# Side-chain replacements in a minibinder against a bacterial thymidylate kinase

The binder covered a surface of thymidylate kinase made up of helical segments, an exposed stretch of β-strand and neighbouring loops. Arginine and lysine side chains were prominent there, interspersed with acidic residues and small nonpolar patches. All structures and binding effects described here came from computation, not from experiment.

Target sequence: MSPASYDAPFVTFEGIEGSGKTTQLRRLSAHLAAKNVPHIVTREPGGTPLADEIRKLILIPREETVFPETELLLYEAARAQHVRGFILPAILAGRAVLCDRFCDATTAYQGHSRGIAASVVEALNRFAAGGLLPDLTLLFDLAPETGFARIARRGRTPDRIERESLEFHRTVREGYLRLVDAHPGRVVRIDAAVPEEEVFQSVLRAVAQRFGW

Starting binder, 73 residues: MRKYDDDEIVIVDDDEAQDLGYEYGVRDPRELLEVALEFDSWLTERGIQPVMTLKEFVEHFEEFIEEYRRRKR

Computed backbone of the complex, before any changes:
Amino acid sequence: MSPASYDAPFVTFEGIEGSGKTTQLRRLSAHLAAKNVPHIVTREPGGTPLADEIRKLILIPREETVFPETELLLYEAARAQHVRGFILPAILAGRAVLCDRFCDATTAYQGHSRGIAASVVEALNRFAAGGLLPDLTLLFDLAPETGFARIARRGRTPDRIERESLEFHRTVREGYLRLVDAHPGRVVRIDAAVPEEEVFQSVLRAVAQRFGW
Amino acid sequence: MRKYDDDEIVIVDDDEAQDLGYEYGVRDPRELLEVALEFDSWLTERGIQPVMTLKEFVEHFEEFIEEYRRRKR
């Protein structure tokens, strides 16, 4: 058992649909397991029973318009529950947390693409997360056209966010790329257009330097 | 006959759960999404991490889908 820290690493995975971030998360989790690094895998929205109910409200398509303000507040409510109920307890117990999407997704989707003022999104993210920030955010950067082509081969039913236009997702990508410039010590851009193994090597480099993984 | 290696590690996500829903006879596209989201909740309520072998995924899904169908009837 490592005596290292009460503050185990918190790593988030960001990117548009089809970027391959889930595959990379799976591969990193397997790598940590092989090295006996205590960790958990989770995702947002969701990760507790209440947060998963909120996830359904967000993602299931409906005829009623879901306004951007409602959408934002639902994501932030799910986050508040997830952080206090699952993420923070895991970190304090010495388990690294690998989280599929976090505050940066809200900044990109609800902030930049939906047009909600950055100051509002930042304040709500800080409130919901209780000041918790990732130690490292891996941004799997990919053109949305490439991502949609990858997904189309699977024939899956899209959720409410996935139904948005290609231009919406281009704007989301722009929002993510702004975060690389704004937070260069935390957000690492990874080219997701290269072969999967090459992407994974970039992931390994990022985490090895930071955490010794 | 089998599409996947039983020992393959998977992350349970909405796409993978929809694929199993289809294999278990769910054909309505809206219901496929609902099944996937309900399965996520089912795992969370039981403290089951979303990283597992394909065999574990199928076994959990089989238990889940029987419960799901009973509630729909």

In the starting model, the binder's first strand placed I11 against target T22, L25 and R26. Its first helix paired D14, D15 and D19 with target arginines, its second helix ran along the target's P49–P61 segment, and binder residues 49–51 lay beside target I40 and V41. Each mutant was made from, and compared with, the best design up to that point, called the reference. Replacements always refer to the binder.

## L32E and E38I

The L32E/E38I mutant was a poorer predicted binder than the starting design. In the second helix, L32 had only grazed target T157, whereas E38 had formed a salt bridge with target K56, which isoleucine cannot do. That loss may have contributed, but the mutant could not be placed reliably on the target.

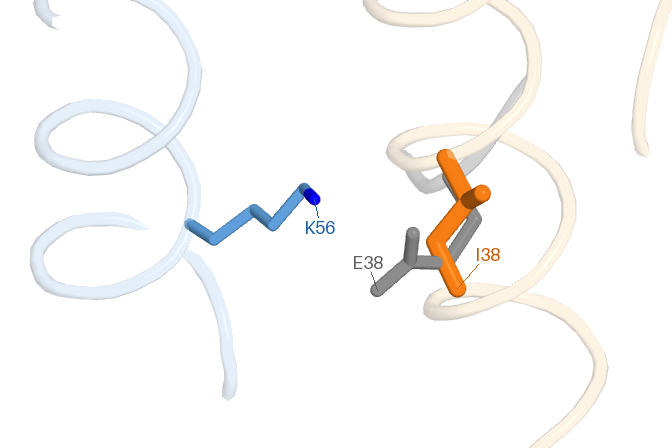
E38I beside target K56, with the old side chain in gray, the new one in orange and the target in blue. Dashes in these pictures mark polar contacts in a single prediction; only those that persist from model to model count as bonds in the text.

## R30D and Q49A

R30D with Q49A gave a predicted loss. R30 had hydrogen-bonded to the backbone of target P61, and the loop residue Q49 to that of target V41 while resting on target I40. The binding mode became uncertain, plausibly because neither new side chain can donate such a bond.

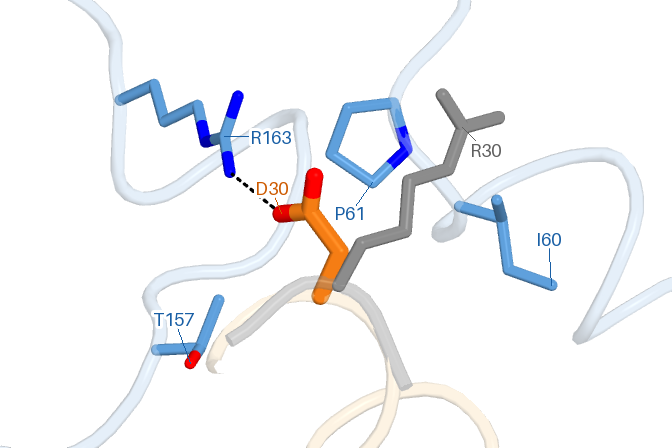
R30D with target I60, P61, T157 and R163.

## E38D and E45K

The E38D/E45K mutant outperformed the reference in silico and took its place. The shorter D38 preserved the salt bridge to target K56. Farther along the second helix, K45 still lay against target P49 but no longer put a negative charge near target E53. Relief of that repulsion was a plausible cause, although neither replacement was tested alone.

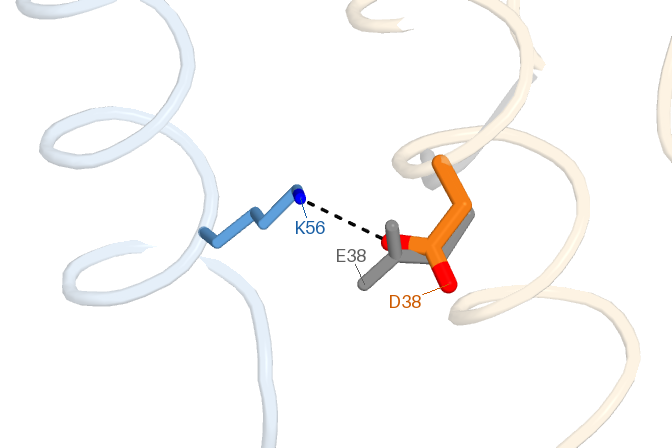
E38D with target K56.

## V10Y, D13K, R30N and L33M

Combining V10Y, D13K, R30N and L33M produced a large predicted loss. Y10, like the valine, hardly reached target R26, while K13 settled against target T22. N30 lacked the hydrogen bond to target P61, and M33 shifted from that proline to target T157, P158 and D159. Binder L37 also lost contact with target L59. Despite new contacts elsewhere, the second helix may have been less well seated.

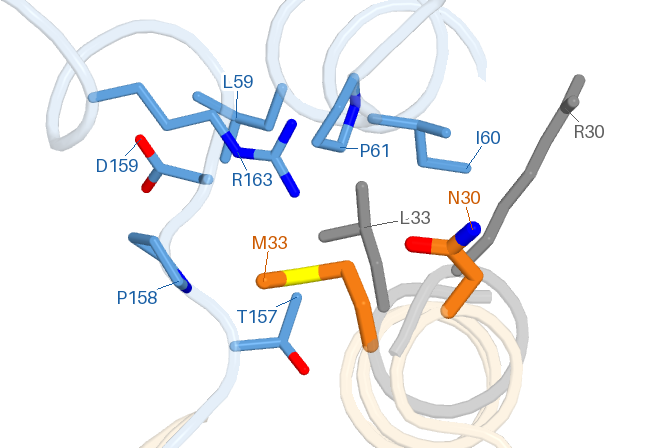
L33M and R30N with target L59–P61, T157–D159 and R163.

## I11T, D14M, K45Y and V51P

The mutant carrying I11T, D14M, K45Y and V51P was a far poorer predicted binder and had no dependable binding mode. Threonine made the strand contact with target T22, L25 and R26 more polar, methionine could not ion-pair with target R55, and tyrosine replaced the lysine on target P49. Proline, which lacks a backbone NH, may also have disturbed the strand beside target V41.

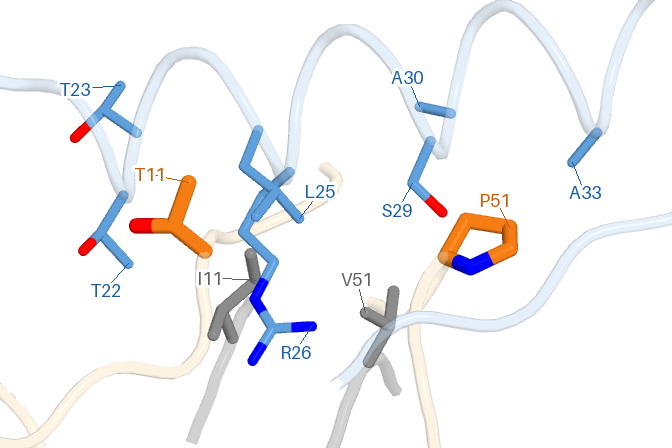
I11T and V51P with target residues including T22, L25, R26 and S29.

## L37Q and D40N

L37Q together with D40N underperformed severely in silico. L37 had nestled against target K56, L59 and I60, and D40 had formed a salt bridge with target R43. No reliable complex emerged. A polar amide would be expected to suit the nonpolar patch of L37 badly, but the two effects were not separated.

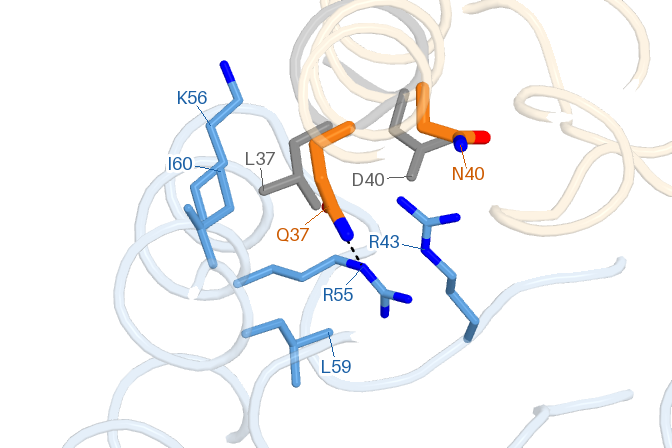
L37Q and D40N with target R43, R55, K56, L59 and I60.

## Q49E

Q49E alone caused a large predicted loss. The glutamate formed a salt bridge with target R95 but gave up the contact with target I40 and the hydrogen bond to the V41 backbone. Binder D40 also stopped resting on target R43. An exposed strand edge offers carbonyls that an amide can donate to and a carboxylate cannot, and the new ion pair apparently did not compensate.

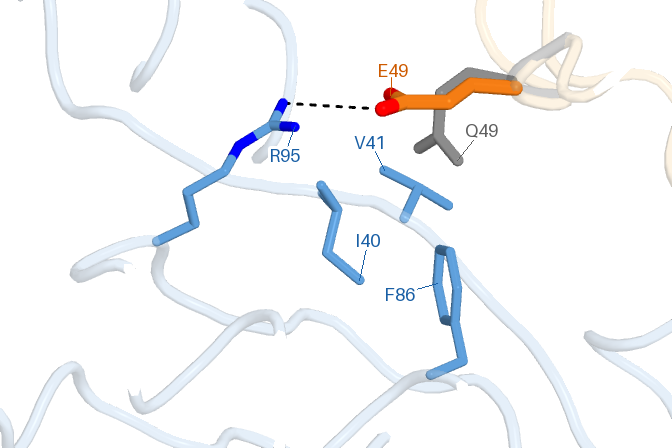
Q49E with target I40, V41, F86 and R95.

## I9Y and V51F

With I9Y and V51F, the design became a much poorer predicted binder. These strand positions had been near target R26 and against target V41, respectively. Aromatic rings may have been too bulky there, though the model was too uncertain to show it.

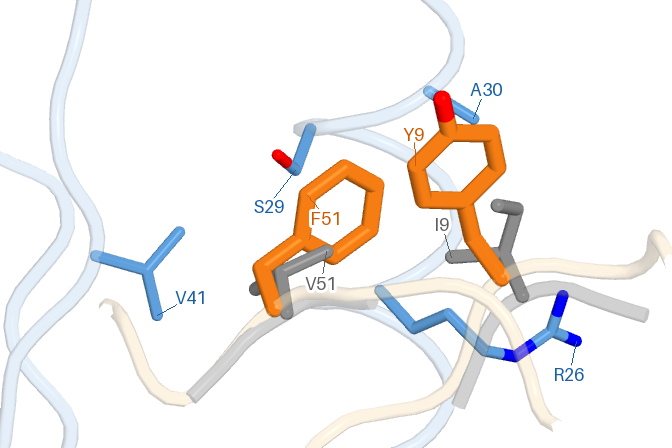
V51F and I9Y with target R26, S29, A30 and V41.

## D14L and S41D

A large predicted loss followed D14L and S41D. Leucine removed the charge that had paired with target R55, and aspartate added one where S41 had lightly touched target D52 and K56. Repulsion from D52 was a possible cause, but the mutant's position on the target was unresolved.

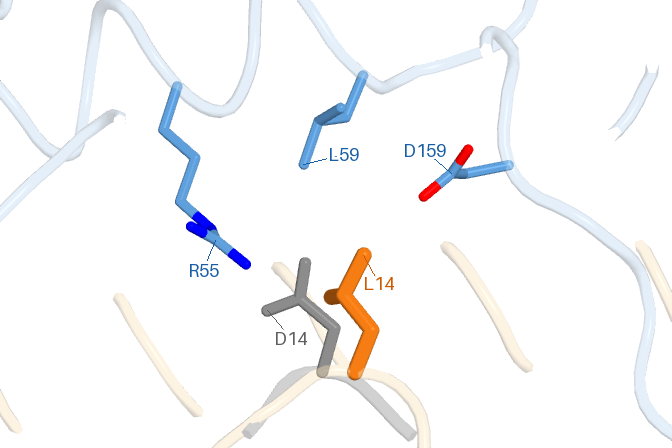
D14L with target R55, L59 and D159.

## Y22E

Y22E left predicted binding essentially unchanged and was not retained. Neither side chain at this first-helix position made a persistent contact with the target.

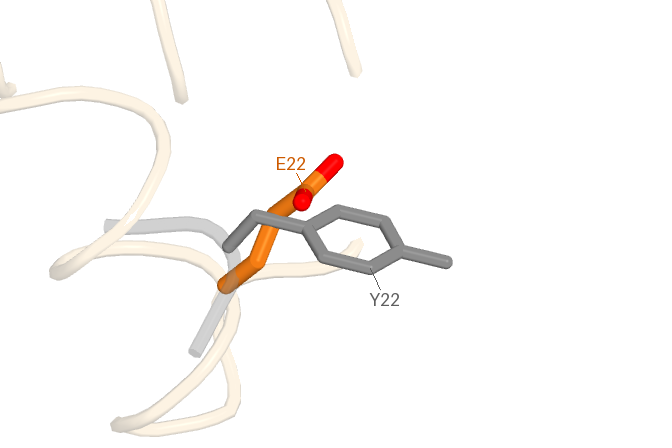
Y22E, with no target residue near enough to be drawn.

## I11Y, D38F, T44A and V51Y

The I11Y/D38F/T44A/V51Y mutant underperformed by a wide margin in silico. It put large rings at the strand positions facing target T22 and V41 and removed the acid paired with target K56. It also lost T44, which had fitted against target T48, P49 and D52 and hydrogen-bonded to D52. Without a trustworthy complex, no single cause could be identified.

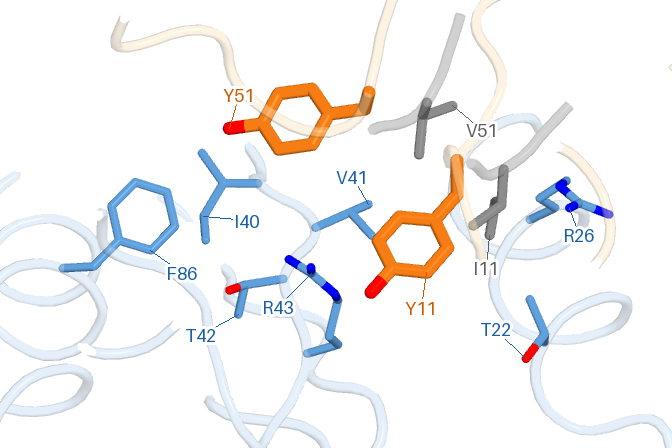
I11Y and V51Y with target T22, R26, I40–R43 and F86.

## D40Q

D40Q yielded a predicted gain and became the reference. The aspartate had packed and ion-paired with target R43, whereas the glutamine only brushed target R43, D52 and R55, so the contacts did not explain the result. Removing a negative charge near D52 might have helped, but the earlier D40N had done so too, in a much poorer predicted binder that also carried L37Q.

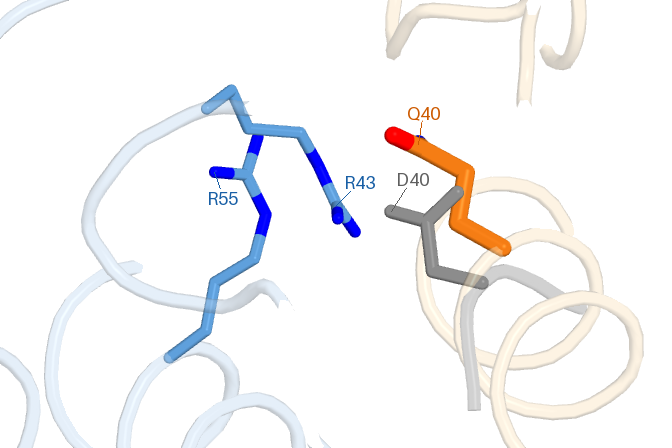
D40Q with target R43 and R55.

## Y22E and L32Q

Pairing Y22E with L32Q gave a poorer predicted binder. E22 now formed a salt bridge with target R156, and position 32 exchanged a marginal contact with target T157 for one with R156. However, binder Q18 lost its packing and hydrogen bond with T157, and binder R30 lost its bond to target P61. Since Y22E had been neutral on an earlier reference, L32Q or the combination was the likelier cause.

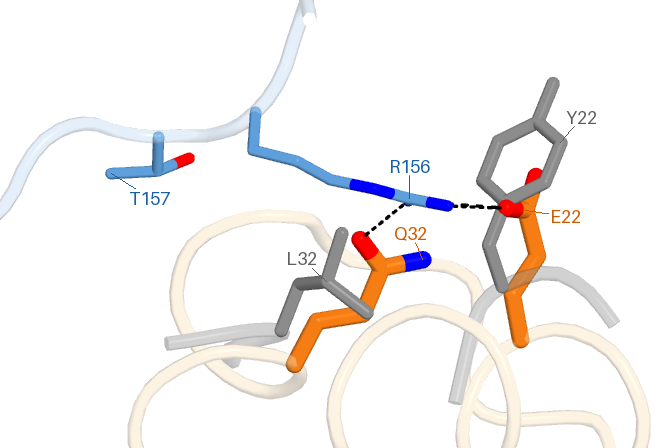
L32Q and Y22E with target R156 and T157.

## I11V, D14E, S41A and V51I

The mutant with I11V, D14E, S41A and V51I was a better predicted binder, and all four replacements were carried forward. V11 kept target T22 and R26 but not L25, while A41 and I51 maintained the contacts with target D52 and V41. E14 gave up the salt bridge to target R55 and lay against target D159, close also to E162, despite their like charges. Meanwhile, binder I9 packed against target R26, and binder Q40 rested on target R43 and hydrogen-bonded to R55. These indirect gains may have outweighed the repulsion.

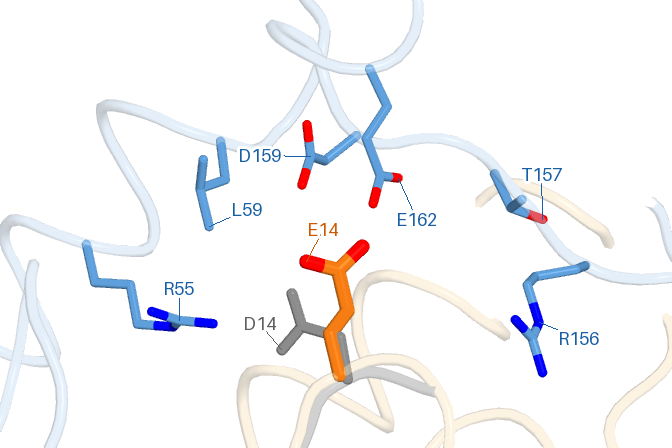
D14E with target R55, L59, R156, T157, D159 and E162.

## E14D and P29E

E14D with P29E resulted in a predicted loss. D14 regained the salt bridge to target R55, and E29 kept the backbone hydrogen bond to target T157. Binder D15 also paired with target R154 and was no longer close to E162. Yet the hydrogen bonds from binder Q40 to target R55 and from binder R30 to target P61 disappeared. D14 may have competed with Q40 for R55, or losing proline may have loosened the start of the second helix.

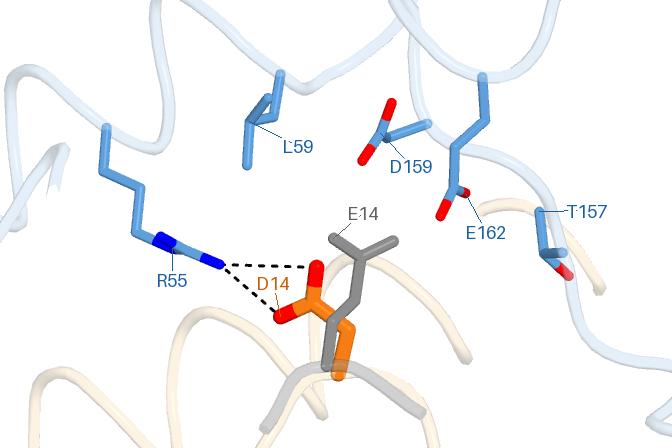
E14D with target R55, L59, T157, D159 and E162.

## I51V

The I51V reversion performed about as well as the reference in silico and was not kept. Both residues lay against target V41, suggesting that V51I had contributed little to the earlier gain.

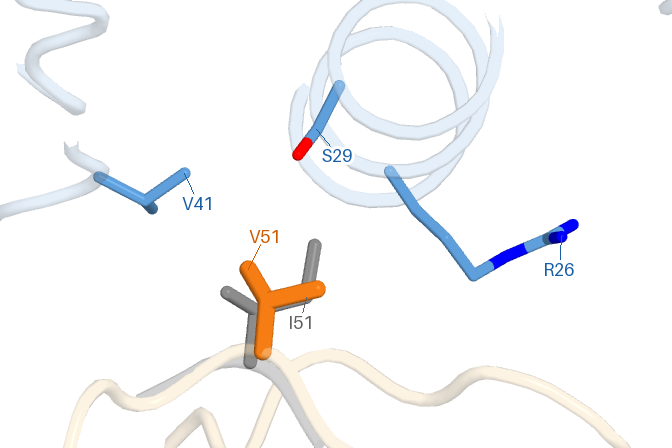
I51V with target R26, S29 and V41.

## The resulting design

The best design carried I11V, D14E, E38D, D40Q, S41A, E45K and V51I. It was a far better predicted binder than the starting design, and its interface was modelled with confidence.

Final sequence: MRKYDDDEIVVVDEDEAQDLGYEYGVRDPRELLEVALDFQAWLTKRGIQPIMTLKEFVEHFEEFIEEYRRRKR

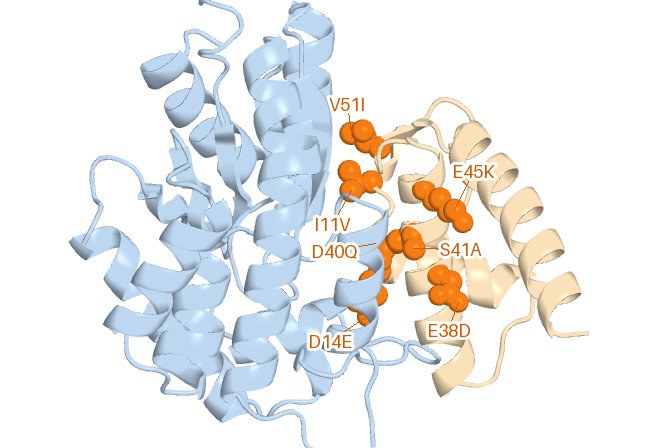
The final complex, with the target in pale blue, the binder in pale orange and side chains that differ from the start as orange spheres.

## What the predictions favored

The clearest preferences, from single replacements, were for glutamine at two binder positions: over glutamate at 49, beside the backbone of target V41, and over aspartate at 40, near target R43 and R55. Valine and isoleucine served equally at 51.

Evidence elsewhere came from combined replacements or retained contacts. It favored compact aliphatic residues at binder positions 9 and 11, against target R26 and T22, and leucines at 33 and 37, over target L59–P61. Along the second helix, the favored pattern was an acid at 38 for target K56, a small neutral residue at 41 and threonine at 44 for target D52, and lysine at 45 near target E53. The best model also had an acid at binder position 14, acids at 15 and 19 facing the target's R153–R156 loop, and hydrogen bonds from binder Q18 and R30 to the backbones of target T157 and P61.

The predictions argued against mutants with aromatic residues at 9, 11 or 51, proline at 51, or polar residues at 32 or 37. They also cautioned against trading hydrogen bonds to the target's backbone for new salt bridges, an exchange that repeatedly accompanied a predicted loss.